A phenylalanine on a helix of the target, an EndoU domain-containing protein from the Terrabacteria group, lay between the first two helices of a 90-residue minibinder. Every structure and binding outcome described here was computed, and none was measured.

Target sequence, possibly a single domain of the protein: MNTKGSGTSVSNFALVHSNEGAFTRSQTRENGKMVIKLRLNNGGHGQKGLELLDKYGIKYNIVKIYPNGVRIGNVPNHKERSKQKGTGQSWFPKSWTEKDIRHAGEHVAGLKSNRHVPDGKTIYGVYKGVRVGVKRTYGKIATVFPDADQSSVIKRRHRK

Starting binder: MDKKLIKRLEKSINEIADMAEKKDKKGVKHDIIMTAKHLKTPEQKKLFLKLTKEAMKNPKIGKKLKKGFKNPKSENWEERLEKLIKKFLK

Co-folded model of the target and the binder:
């Protein structure tokens, strides 16, 4: 039974966090005008998250696109240093919806090998050909994201 | 006010009520924290509190919330829930 302390459902705002992201908002005066500045704080691993970066004028770099559609890269003004350069930020394939992200998180958290992993540690699984990471806080799924390293799920050609 | 945000907040409050009914204190805290992360203006925070107070008065939702916040040492479960939410809206 995986319901006690090892929840497998993804709450409404855990989905918003994973798909769209959480943004830090501030207001400053520039040239006599009020300017709102937004930065990606965490999350935002869905296509909607990228669309919000575009909408808010936040620069991002896609460094690699895996054959399964997972994108990795960075967001230079991210609040976390590890996401500002290199491949610290990952995005699900463009075609994945909020529903796909929810099902991926539920699938991974529901795997028997993952049921008793402590909060704060990342658990992993494969859903629709993507290696998916899940983090739990307070026994509930808080973040669903694609692993930056998809090599284990990408079929390699072999010479025999 | 944004109709999409209201729907999201109402869904979150229902999730909190479901967790409260199950006596899942960690789940309640989780849902409140995740909701609060996406409320950046005073108006949005006030909206969350308003909708929570309305839910306390709803026959179905209020009953679930009461089950989770009723304390033999305290008779005012509404204040306990409100204080918990305000803690994370700071």
């Amino acid at each position: 039974m995986n319901t006690k302390g090892s929840g497998t459902s993804v709450s409404n705002f855990a989905l918003v966090h994973s798909n769209e992201g959480a943004f830090t908002r501030s207001q400053t005066r520039e040239n006599g005008k009020m300017v709102i500045k937004l930065r990606l704080n965490n999350g935002g691993h869905g296509q909607k998250g990228l669309e919000l970066l575009d909408k808010y004028g936040i620069k991002y770099n896609i460094v690699k696109i895996y054959p399964n559609g997972v994108r990795i890269g960075n967001v230079p003004n991210h609040k976390e240093r590890s996401k500002q350069k290199g491949t610290g930020q990952s995005w699900f394939p463009k075609s994945w919806t909020e529903k796909d992200i929810r099902h991926a998180g539920e699938h991974v958290a529901g795997l028997k090998s993952n049921r008793h992993v402590p909060d704060g540690k990342t658990i992993y699984g494969v859903y629709k050909g993507v290696r998916v990471g899940v983090k739990r806080t307070y026994g509930k799924i808080a973040t669903v994201f694609p692993d930056a390293d998809q090599s284990s799920v990408i079929k390699r050609r072999h010479r025999k | 006010m944004d109709k999409k945000l209201i729907k999201r907040l109402e869904k979150s409050i229902n999730e909190i009520a479901d967790m409260a009914e199950k006596k899942d204190k960690k789940g309640v805290k989780h849902d409140i924290i995740m909701t609060a992360k996406h409320l950046k203006t005073p108006e949005q925070k006030k909206l969350f509190l308003k909708l929570t107070k309305e839910a306390m008065k709803n026959p179905k939702i209020g009953k679930k919330l009461k089950k989770g916040f009723k304390n033999p040492k305290s008779e005012n479960w509404e204040e306990r829930l409100e204080k918990l939410i305000k803690k994370f809206l700071k």

That phenylalanine, F13, was surrounded by R8, L9 and S12 from the binder's first helix and M34, T35 and H38 from its second. The second helix also ran along target T137 to A142. Each candidate was made from the best design up to that point, called the parent sequence, and compared with it.

The replacements R8→E and S12→I, made together in the first helix, scored far below the starting binder. R8 had hydrogen-bonded to target N12, leaned on F13 and V16 and formed a salt bridge with E98, while binder S12 had touched F13. The candidate could not be placed reliably on the target. Charge repulsion or crowding beside F13 may have contributed, but the replacements could not be judged separately.

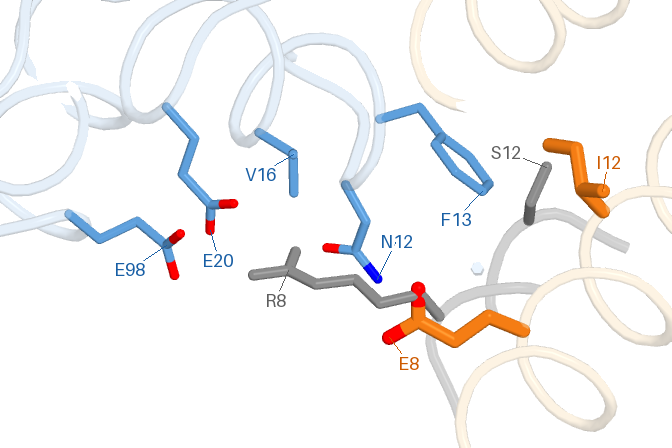
R8→E and S12→I near target N12, F13, V16 and E98, with old side chains in gray, new ones in orange and target residues in blue. In every panel, a dashed line is a polar contact in that particular model; the text counts only contacts that most of the models share.

M34→W, in the second helix, was predicted to be very damaging. Tryptophan met the same target residues as methionine: F13, A14, H17 and A142. Elsewhere, binder H38 lost target H17, binder E15 lost target S11, and the salt bridge to target K140 passed from binder D24 to D31. The bulky ring may have fitted only by displacing its neighbours.

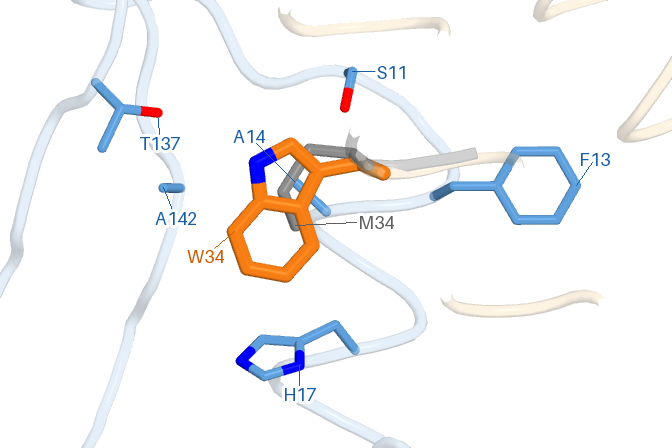
M34→W among target F13, A14, H17 and A142.

With R8→L, the binder was predicted to bind more weakly. Leucine kept the backbone hydrogen bond to target N12 and the contact with F13, but gave up the other N12 interactions, V16 and the E98 salt bridge. A new bridge from binder K4 to target E20 apparently did not make up for arginine's reach and polar tip.

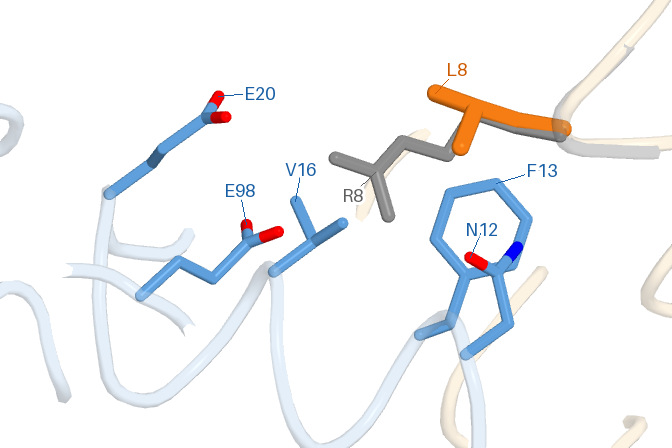
R8→L beside target N12, F13, V16 and E98.

K40→R, in the loop after the second helix, scored above the parent sequence and was carried forward. Lysine had only grazed target F23 and R25, whereas arginine rested against both. Its flat guanidinium group can stack with aromatic rings and even other arginines, which may explain a gain that involved no change in charge.

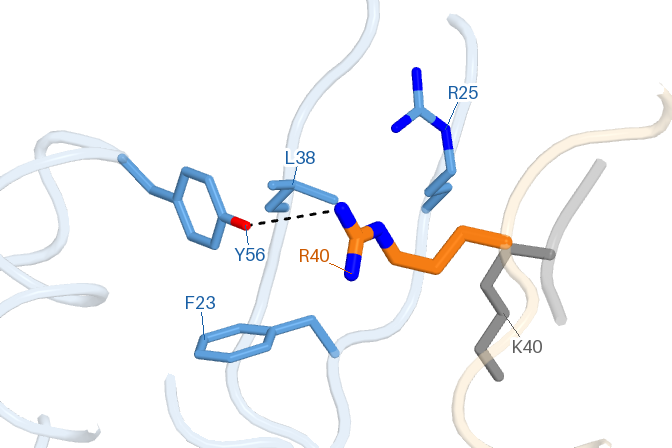
K40→R with target F23, R25, L38 and Y56.

M34→F was predicted to destabilize the complex greatly. Like tryptophan, phenylalanine retained target F13, A14, H17 and A142 while binder D24 lost its salt bridge to target K140. Binder D31 gained a hydrogen bond to target S11. Together, the aromatic replacements suggested that this pocket suited a slender, flexible chain better than a rigid ring.

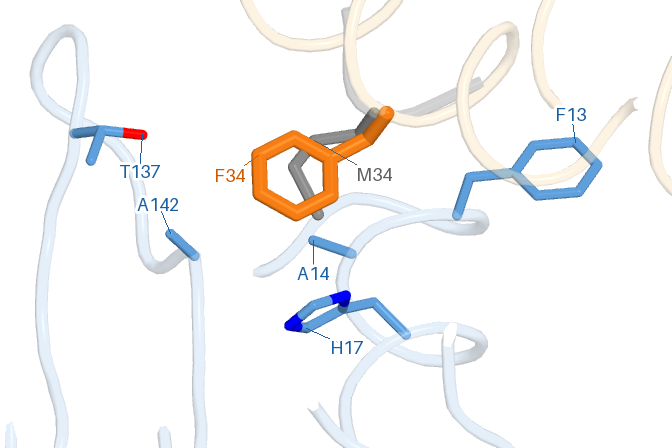
M34→F among target F13, A14, H17 and A142.

N14→D, in the first helix, was predicted to be tolerated, scoring about level with the parent sequence, and was not adopted. Neither side chain made lasting contact with the target, so the added charge presumably had little to act on.

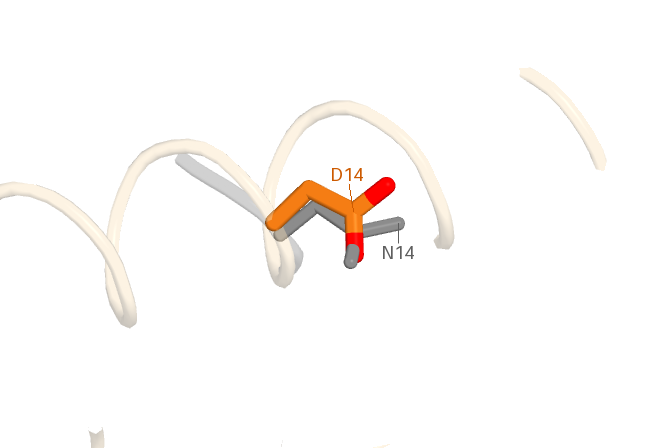
N14→D, with no target residue near enough to be drawn.

A candidate combining G27→E and H30→F in the second helix was much less likely to bind, by the model. Glutamate lay against target K140, which glycine had hardly reached. Phenylalanine kept histidine's contacts with target Y138, K140 and A142 and added T137, but could not hydrogen-bond to the backbone of I141. Binder I33 also lost Y138, and the K140 salt bridge moved from binder D24 to D31. The missing hydrogen bond was a plausible cause, although the glutamate could have shared the blame.

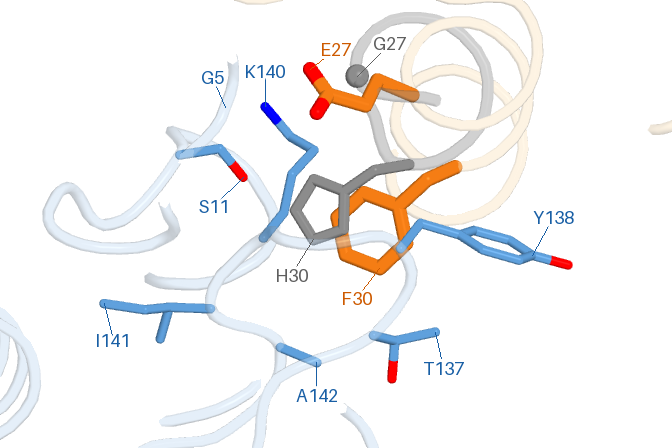
G27→E and H30→F along target T137, Y138, K140, I141 and A142.

H30→L alone scored far below the parent sequence. Histidine had sat against target Y138, K140 and A142 and bonded to the I141 backbone; with leucine, no dependable binding arrangement emerged. Both nonpolar residues tried here lacked the means to form that bond, suggesting that the target strand needed a polar partner.

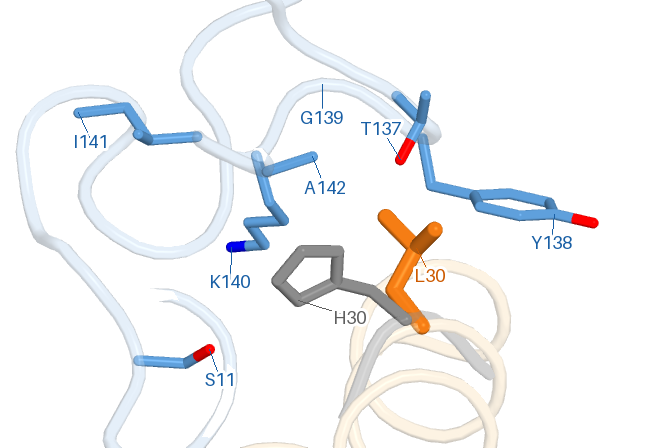
H30→L, overlaid on the parent sequence's pose, near target Y138, K140, I141 and A142.

K4→M, early in the first helix, left predicted binding about unchanged and was not kept. It removed a positive charge close to target K48, but methionine found no stable partner, and binder R8 stopped resting against target N12. Relieving that repulsion seemed to offer little net benefit.

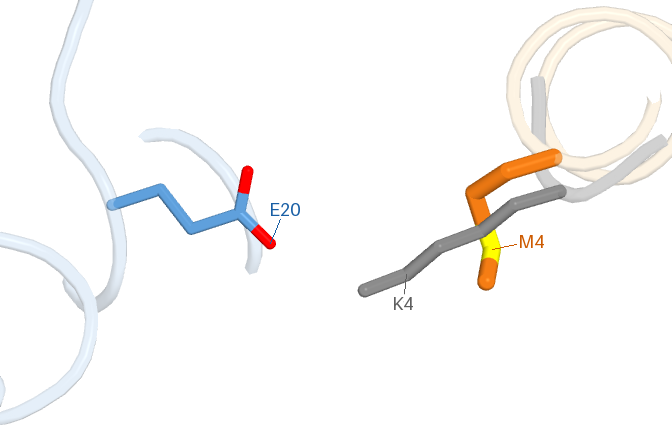
K4→M near target E20.

With K29→L, in the second helix, the candidate was predicted to bind more tightly and became the parent sequence, now carrying L29 and R40. Both side chains touched target Y138, but leucine may have offered the ring a better nonpolar surface without a charge to keep hydrated. A distant salt bridge also appeared between binder K4 and target E20.

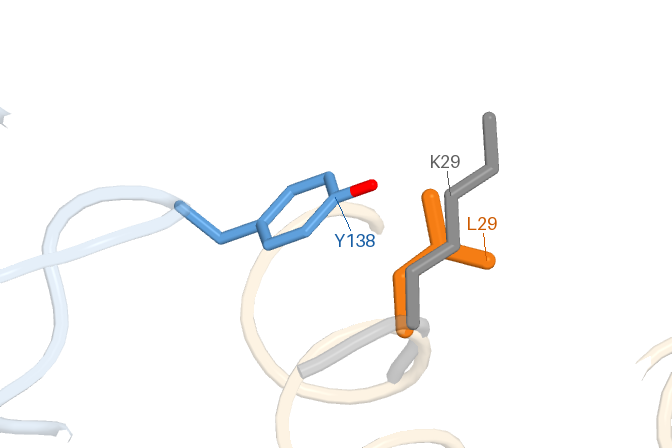
K29→L beside target Y138.

The pair K4→S and R8→Q scored below this parent sequence. Serine lost lysine's salt bridge to target E20 and made no lasting contact. Glutamine kept the backbone hydrogen bond to target N12 and the F13 contact, but lost the other N12 bond, V16 and the bridges to E20 and E98. Removing positive charge near these glutamates probably outweighed new hydrogen bonding from binder H30 to target T137, though neither replacement was tested alone.

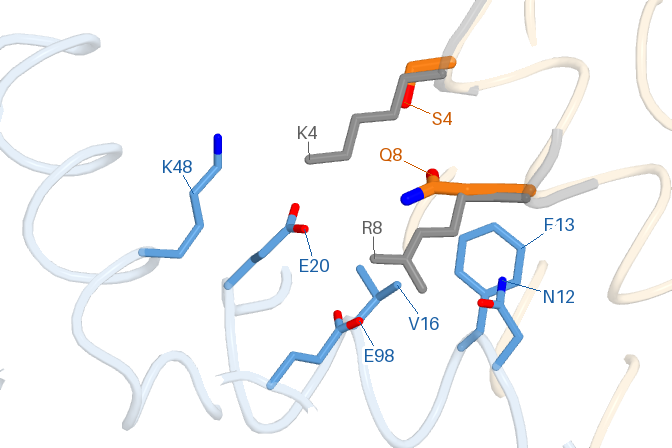
K4→S and R8→Q with target N12, F13, E20, K48 and E98.

T35→I, in the second helix, was predicted to be damaging. Isoleucine touched target F13 as threonine had. Binder S12 gained a hydrogen bond to target N12, but binder E15 no longer lay against target S11 and N12, and binder H30 lost a hydrogen bond to S11. The larger side chain may have shifted how the helices sat around F13.

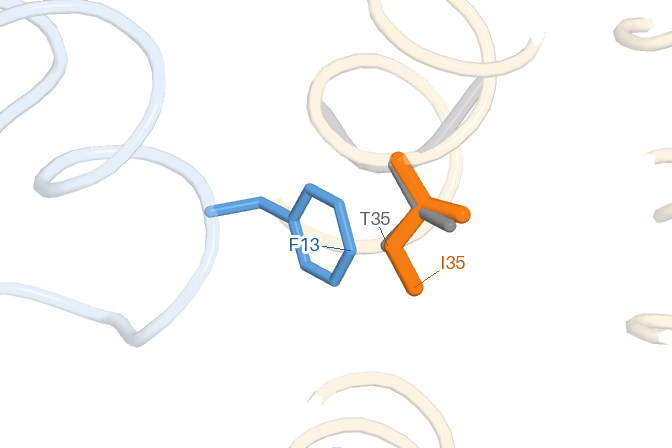
T35→I beside target F13.

Combining T35→I with H38→F was predicted to destabilize the complex severely. Histidine had contacted target F13, V16, H17 and A22 and hydrogen-bonded to the G21 backbone; phenylalanine reached only F13 and V16. Isoleucine still met F13, while the first helix lost salt bridges to target E20 and E98. Since T35→I alone cost less, H38→F probably added to the damage, at least in this pairing.

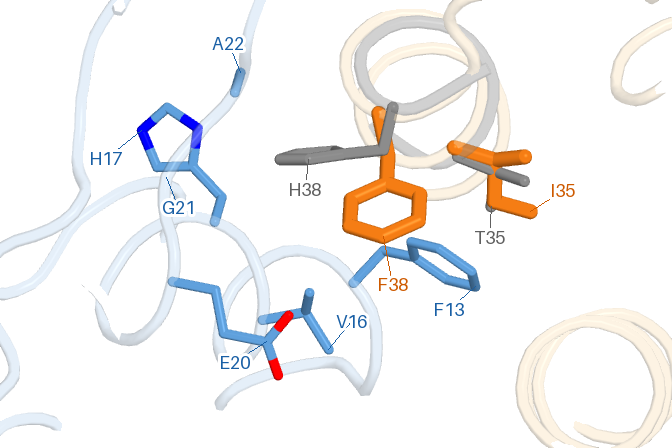
T35→I and H38→F with target F13, V16, H17, G21 and A22.

S12→G made the binder much less likely to bind, by the model. Serine had rested on target F13, whereas glycine merely brushed N12. Farther away, binder H30 lost its interactions with target S11 and A142, and binder T41 lost target R25. Glycine may have both left a gap beside F13 and loosened the first helix.

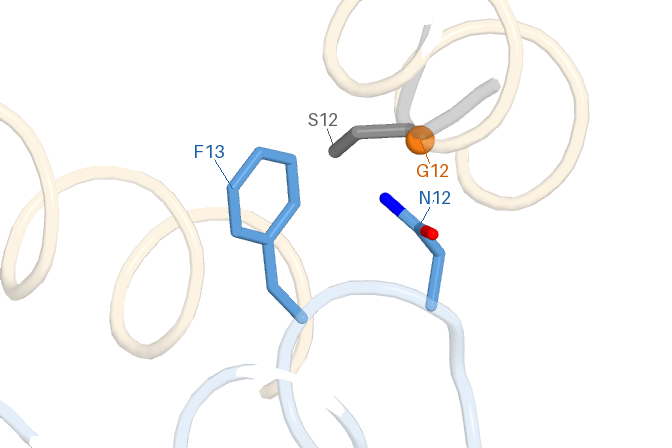
S12→G near target N12 and F13.

D31→N and I33→Y, together in the second helix, were predicted to be advantageous, and both were kept. Asparagine, like aspartate, scarcely reached target S11. Tyrosine retained target Y138 and extended to T137, while binder H30 bonded to the T137 backbone and binder F88 joined in against Y138. The gain came despite the loss of binder R8's hydrogen bonds to target N12 and K4's bridge to target E20. Fuller enclosure of Y138 was a plausible reason, but neither replacement could be credited alone.

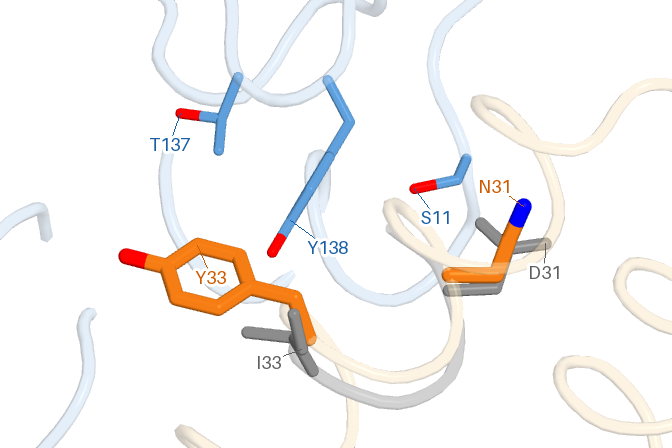
D31→N and I33→Y with target S11, T137 and Y138.

That candidate was the best overall. It carried K29→L, D31→N, I33→Y and K40→R, and scored far above the starting binder with a confidently predicted interface.

Final binder: MDKKLIKRLEKSINEIADMAEKKDKKGVLHNIYMTAKHLRTPEQKKLFLKLTKEAMKNPKIGKKLKKGFKNPKSENWEERLEKLIKKFLK

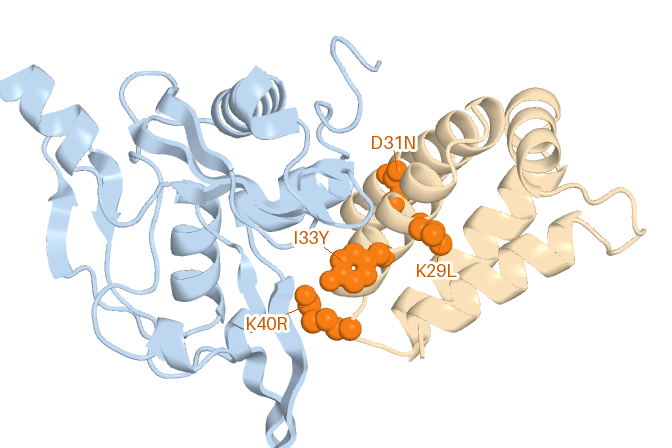
The whole final complex, with the target in pale blue, the binder in pale orange and side chains that differ from the start as orange spheres.

The predictions favored a close fit around target F13, with small side chains at binder positions 12 and 35, a flexible methionine at 34 and histidine at 38. Along target T137 to A142, they favored a histidine at binder position 30 that could bond to the backbone, with leucine at 29 and tyrosine at 33 against Y138, the tyrosine tested only alongside N31. At the edges they preferred arginine, at position 8 near the target's glutamates and at 40 against target F23 and R25. Binder positions 4 and 14 each tolerated a replacement. The changes to avoid, by the model, were aromatic rings at 34, nonpolar residues at 30 and probably 38, glycine at 12, isoleucine at 35 and loss of the long, positive side chain at 8.